Mutating a minibinder against Taeniidae thioredoxin

Target, thioredoxin from Taeniidae: MSGEPSTTAVRHVDAEGLKRVLGDNRLVVINFCAPWCGPCRLLAPKVEQLAKQHQDIIFVKVDIDECEEVSAQYNVSALPTLIAVRNGHIVGRVVGASEADLQQMVNANRDQC

Starting binder: GGEEEEEERARRDFRRQKRFQRRVVERLGIESEEEAFRNFVRNSKLEPGDEEDIRILREVLREIFRER

Structure prediction before any mutation:
């Protein structure tokens, strides 16, 4: 009668949650978005799909209205912006709702360990 | 929610989008409404079929540059 474990694919984090996630040694993909952003909503299903396909990668989303300081720190100037971070270093950036660019960023960076 | 709640959400979303995009315009030193429009369309990868998003973007930018 136990339920099967399920992996939360994309986690919604605030600034403190992001800091904790970035302490992990896995690749982290940060989706900077907002509820008012149409392209963000269109891309969200692809981000969720990639998160489920790559359980060795941590996918999070950050609402730029909740976390303005974080979005400024990462120089977010358009939405969505997705940033790949490993060991404290930005290793990739996708600006705008492009499923192909997101797939390419994930593919290029998942093999760096 | 009813129609009044949807209208309040739309107004709130408009204000939040304007707040974000004004900060970007200021940070990047964009000097004209048309330059800002091209910048956001290109960088968000808005497609021609995104008519509502494009309409809202134009209205937001018009207000940003009117307020200067």
């Amino acid at each position: 009668m136990s339920g099967e474990p399920s992996t939360t694919a994309v986690r919604h984090v605030d600034a403190e949650g992001l800091k904790r996630v970035l302490g992990d040694n896995r690749l982290v993909v940060i989706n900077f978005c907002a509820p008012w952003c149409g392209p963000c909503r269109l891309l969200a299903p692809k981000v969720e799909q990639l998160a489920k396909q790559h359980q060795d990668i941590i996918f999070v989303k950050v609402d730029i209205d909740e976390c303005e300081e974080v979005s400024a720190q990462y120089n977010v100037s358009a939405l969505p912006t997705l940033i790949a971070v490993r060991n404290g270093h930005i290793v990739g950036r996708v600006v705008g709702a492009s499923e192909a660019d997101l797939q390419q960023m994930v593919n290029a960076n998942r093999d760096q360990c | 929610g009813g129609e009044e709640e949807e209208e309040e959400r739309a107004r709130r979303d408009f204000r939040r989008q304007k707040r974000f995009q004004r900060r970007v315009v200021e940070r990047l030193g964009i000097e004209s409404e048309e330059e800002a429009f091209r910048n956001f369309v290109r960088n968000s990868k808005l497609e021609p079929g995104d008519e509502e998003d494009i309409r809202i973007l134009r209205e937001v930018l018009r207000e940003i540059f009117r307020e200067r």

Every structure and binding outcome here is computed, not measured.

1. Do the binder mutations Q to Y at position 17 and L to V at position 28 leave binding intact? Prediction: no, they impair it severely. In the first helix, Q17 rests against target W36, while L28 only grazes target S77. The variant has no reliable docked position, so contacts cannot show which mutation is responsible.

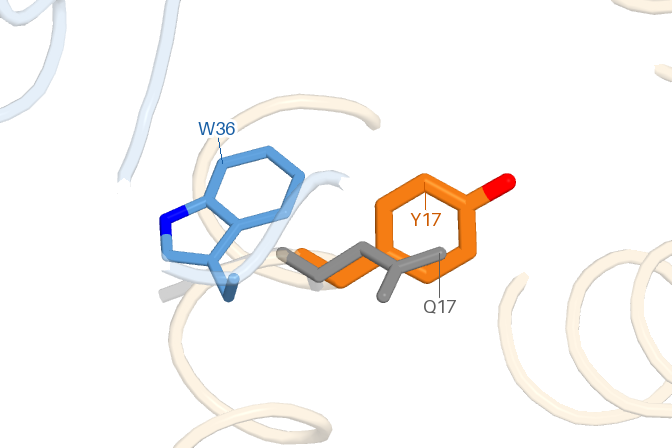
Q to Y at binder position 17 beside W36, with the old side chain gray, the new one orange and target residues blue. Only one of the repeated predictions is pictured each time, with dashes for its possible hydrogen bonds; a bond that most other predictions lack is treated as absent in the text.

2. Could you say whether Q to L at position 17 with N to Q at position 43 favors binding? Prediction: no, it is strongly unfavorable. Binder N43, in the second helix, makes a backbone hydrogen bond with target G96. No dependable complex emerges, and either that site or the W36 contact could be the cause.

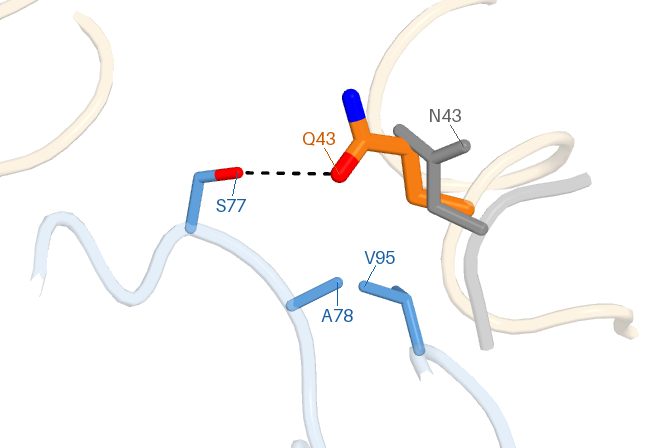
N to Q at position 43, near target S77, A78 and V95.

3. What is the verdict on D to E at positions 13 and 53: tighter, looser or the same? Prediction: looser. The longer E13 still lies against target W36, and E53, in the third helix, gains a hydrogen bond to the target G38 backbone. Binder F40 reaches target A78, but binder F20 loses target V76, perhaps offsetting those gains.

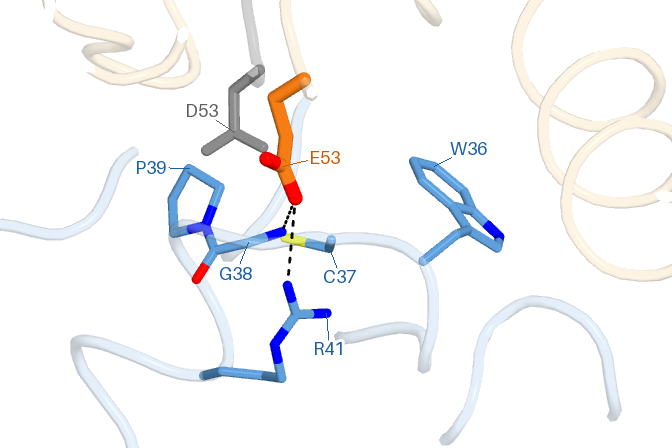
D to E at position 53, near target G38, P39 and R41.

4. Do F to W at position 20 and V to M at position 41 damage binding? Prediction: they do. Binder W20 meets the same largely hydrophobic patch as F20: target W36, I64 and V76 through L79. Position 41 stays clear of the target. The larger ring may fit less well, though unchanged contacts leave the loss unexplained.

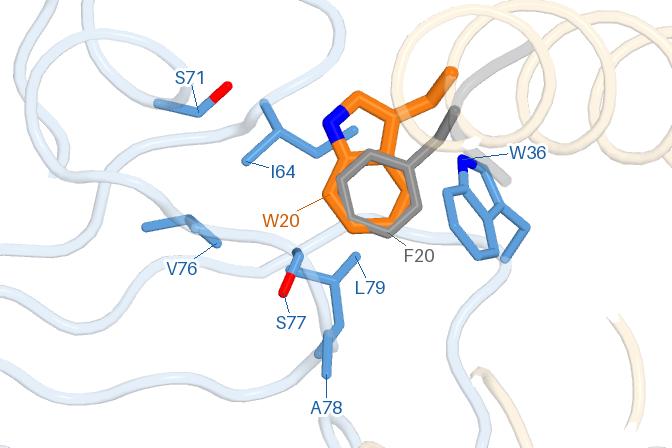
F to W at position 20, among target W36, I64 and V76 through L79.

5. True or false: would Q to H at position 21 with N to D at position 43 cost some binding? Prediction: false, binding improves. Binder Q21 had no stable partner, whereas H21 settles against target W36, plausibly because one ring packs well on another. D43 retains the backbone bond to target G96. Both mutations carry forward in the best design so far.

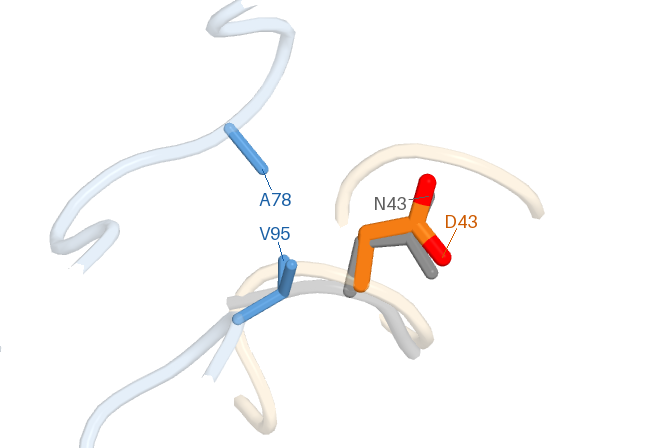
N to D at position 43, near target A78 and V95.

6. Does binding survive R to M at position 16, R to L at 23, V to L at 24 and R to Q at 27? Prediction: no, it falls sharply. Binder R16 lay against target D65, R23 formed a salt bridge with E68, V24 touched S77, and R27 hydrogen-bonded to the V76 backbone. Removing so much positive charge near acidic residues may explain why no reliable complex appears.

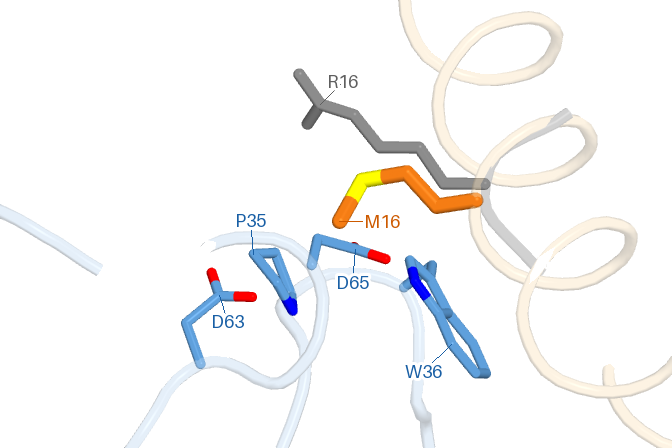
R to M at position 16, overlaid on the earlier pose near target W36, D63 and D65.

7. Is F to S at position 20 with D to Y at position 43 a favorable change? Prediction: no, it is highly unfavorable, and docking becomes uncertain. Small, polar serine probably cannot cover the hydrophobic patch as binder F20 does, although a bulky tyrosine near target G96 could also interfere.

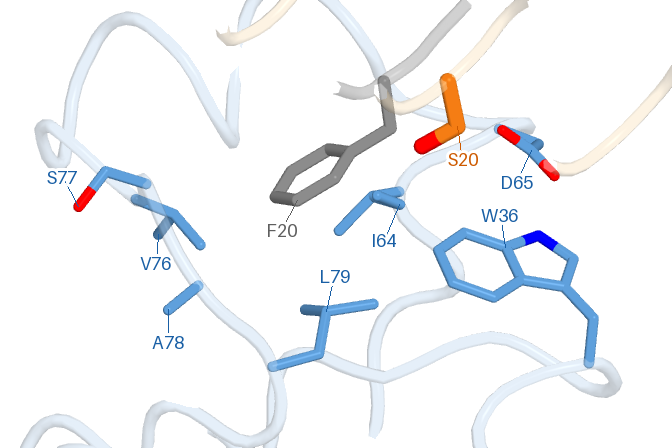
F to S at position 20, among target W36, I64 and V76 through L79.

8. Is binding tighter, looser or the same with D to E at position 13, R to N at 19, F to H at 20 and R to D at 23? Prediction: much looser, with no trustworthy pose. Binder R19 and R23 both formed salt bridges with target E68, which D23 would likely repel. Histidine also offers the hydrophobic patch a more polar ring.

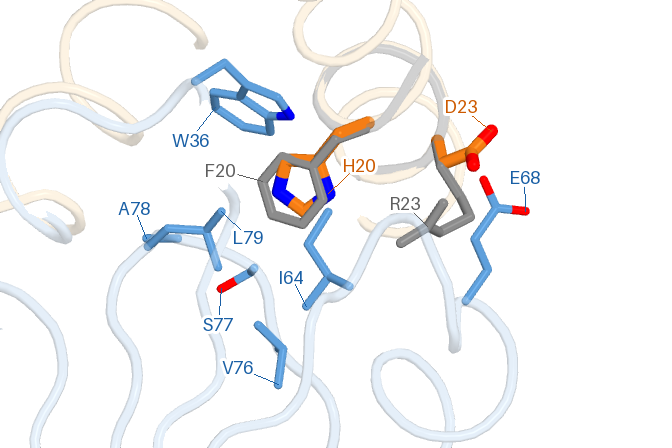
F to H at position 20 and R to D at 23, overlaid on the earlier pose near target W36, I64 and E68.

9. Does binding suffer from Q to R at position 17 with L to S at position 46? Prediction: it does. Binder R17 adds a hydrogen bond to the target W36 backbone, and binder K45 gains a salt bridge with target D101. However, S46 in the binder loop only brushes target P39, where leucine packed, and the D43 bond to target G96 disappears.

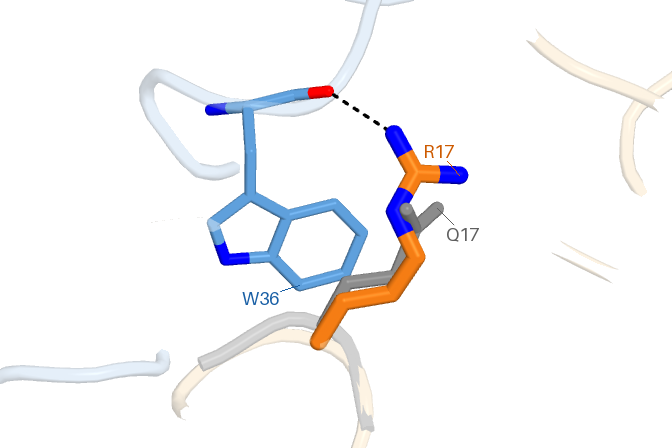
Q to R at position 17, beside target W36.

10. True or false: would D to N at position 43 with L to S at position 46 weaken binding? Prediction: true. Binder N43 contacts target A78 and V95 in place of the G96 bond, and binder K45 lets go of target V95 and S98. S46 again scarcely reaches target P39. Both serine variants fare worse, suggesting that leucine steadies this loop, though neither isolates it.

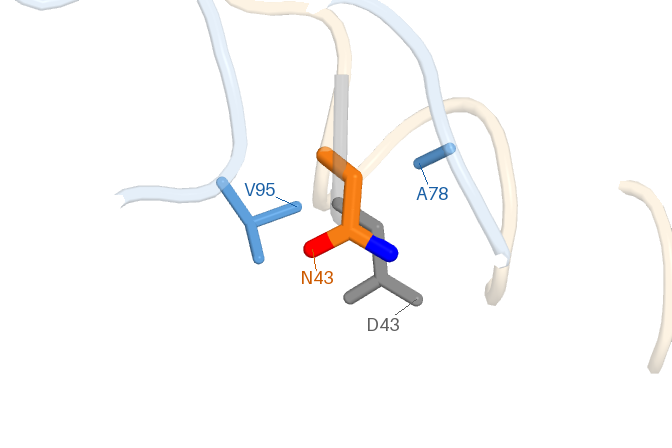
D to N at position 43, near target A78 and V95.

11. Do K to R at position 45 and D to M at position 50 leave binding intact? Prediction: yes, and they improve it. Binder R45 keeps lysine's contacts with target V95, G96 and S98 and adds a salt bridge to D101. Binder D50 had no lasting contact, while nonpolar M50 covers target P39 and L42. Either could help, and both join the best design so far.

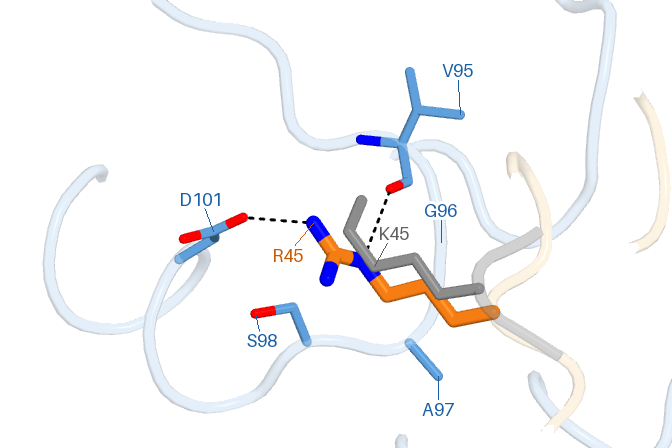
K to R at position 45, beside target V95 through S98 and D101.

12. Would you call Q to R at position 17, H to T at 21, R to Y at 45 and M to D at 50 favorable? Prediction: no, they are very unfavorable. Binder R17 stays on target W36, but T21 and D50 lose touch with the target, and Y45 forfeits the D101 salt bridge. Binder D43, S44 and L46 also lose contacts, suggesting that the whole loop region lifts away.

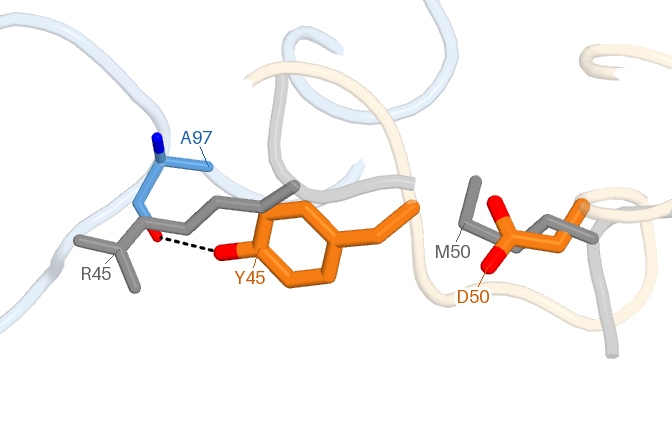
R to Y at position 45 and M to D at 50, with the old binder overlaid on the new pose near target A97.

13. What about Q to E at position 17 with L to E at position 28: tighter, looser or the same? Prediction: about the same. Binder E17 rests on target W36 like the similarly shaped glutamine, and E28 still just skims target S77, although binder H21 loses W36. Both glutamates seem tolerated, but this variant is not carried forward.

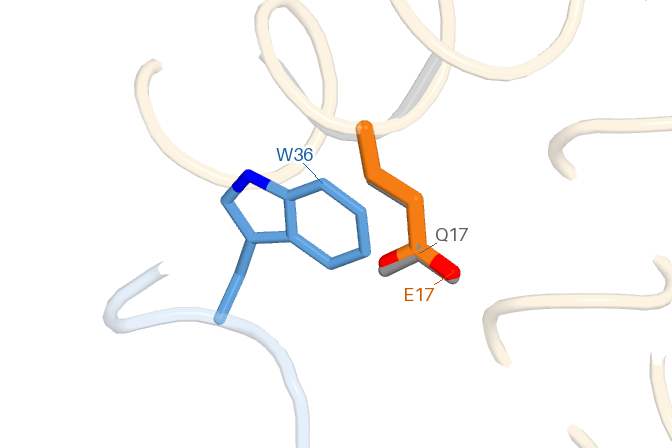
Q to E at position 17, beside target W36.

14. Do R to N at position 16, Q to Y at 17, F to M at 20 and R to Y at 27 damage binding? Prediction: they do, badly. These residues met target D65, W36, the hydrophobic patch and the V76 backbone, respectively. With no credible complex, the loss cannot be traced to any one mutation.

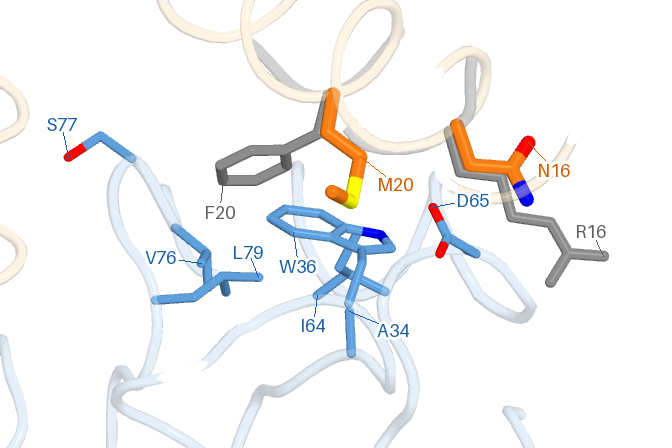
F to M at position 20 and R to N at 16, overlaid on the earlier pose near target W36, I64 and D65.

15. True or false: would F to L at position 20, R to M at 23, R to E at 27 and L to A at 46 cost binding? Prediction: true, a great deal, and docking is unresolved. Smaller side chains probably cover less of the hydrophobic patch and target P39. Neither methionine nor glutamate can supply arginine's bonds to target E68 and the V76 backbone.

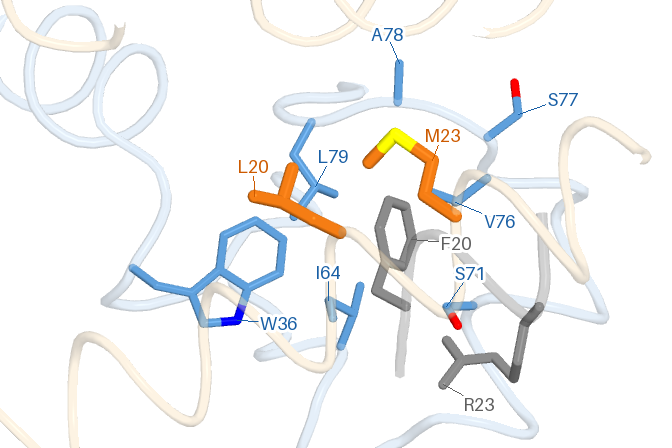
F to L at position 20 and R to M at 23, overlaid on the earlier pose near target W36, I64 and S77.

16. Is binding preserved with G to S at position 1, Q to E at 17, N to R at 39 and G to S at 49? Prediction: yes, and it improves. Binder E17 keeps the contact with target W36, and the other positions have no persistent target contact before or after. The contacts do not explain the gain. All four mutations enter the best design so far.

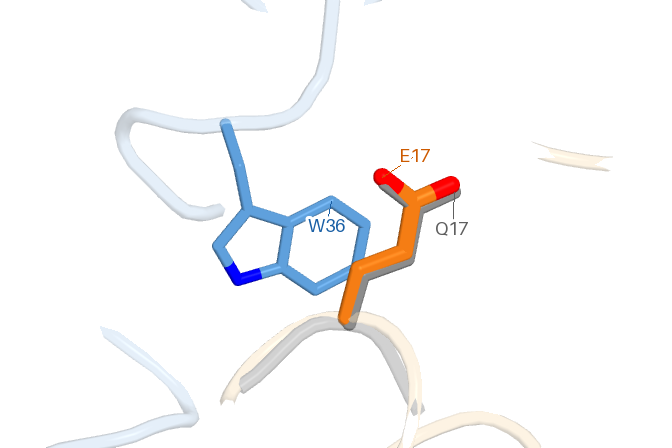
Q to E at position 17, next to target W36.

17. Are E to I at position 17, F to M at 20, L to Q at 28 and D to T at 53 favorable? Prediction: no, they are strongly unfavorable, leaving no reliable pose. Threonine cannot keep binder D53's salt bridge with target R41, and flexible methionine may cover the hydrophobic patch less well than the F20 ring.

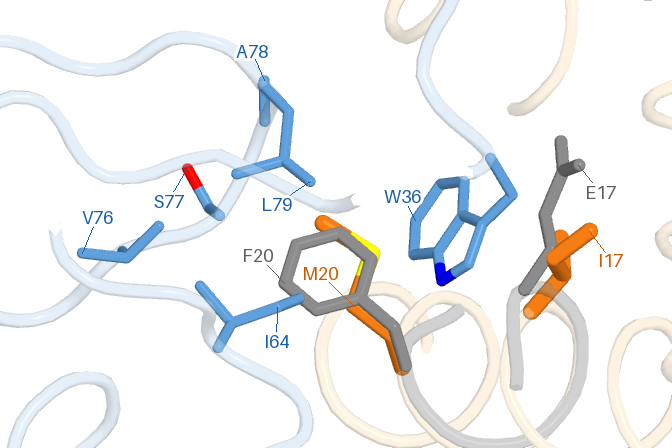
F to M at position 20 and E to I at 17, near target W36, I64 and V76 through L79.

Variant 16 is the best overall, predicted to bind far better than the starting design through a confidently modelled interface. It carries the mutations to S1, E17, H21, R39, D43, R45, S49 and M50.

Final binder: SGEEEEEERARRDFRREKRFHRRVVERLGIESEEEAFRRFVRDSRLEPSMEEDIRILREVLREIFRER

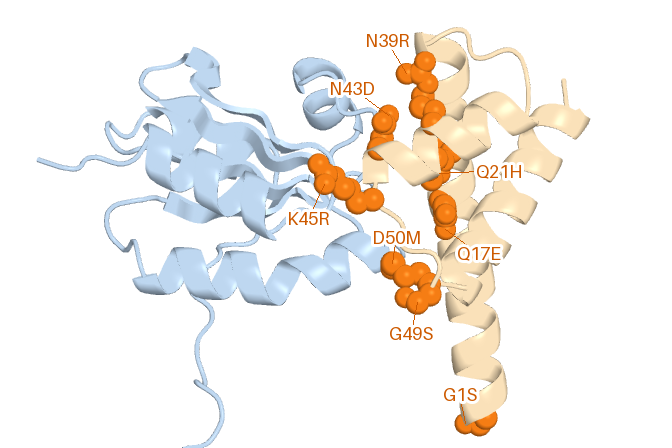
The final complex, with the target pale blue, the binder pale orange and side chains that differ from the start as orange spheres.

The predictions favor a first helix that sets phenylalanine at position 20 against target W36, I64 and V76 through L79. Binder D13, H21 and a glutamate or glutamine at 17 surround W36. Arginines suit the polar rim: binder R16 meets target D65, R19 and R23 pair with E68, and R27 bonds to the V76 backbone.

Further along, they favor binder D43 and S44 hydrogen-bonding to the target backbone, nonpolar L46 and M50 over target P39, and complementary charges, with binder R45 facing target D101 and binder D53 facing target R41.

They argue against replacing F20, putting a large hydrophobic residue at 17, shrinking L46 or stripping out the interface arginines. Every variant changes several residues at once, so these preferences remain inferences from combinations.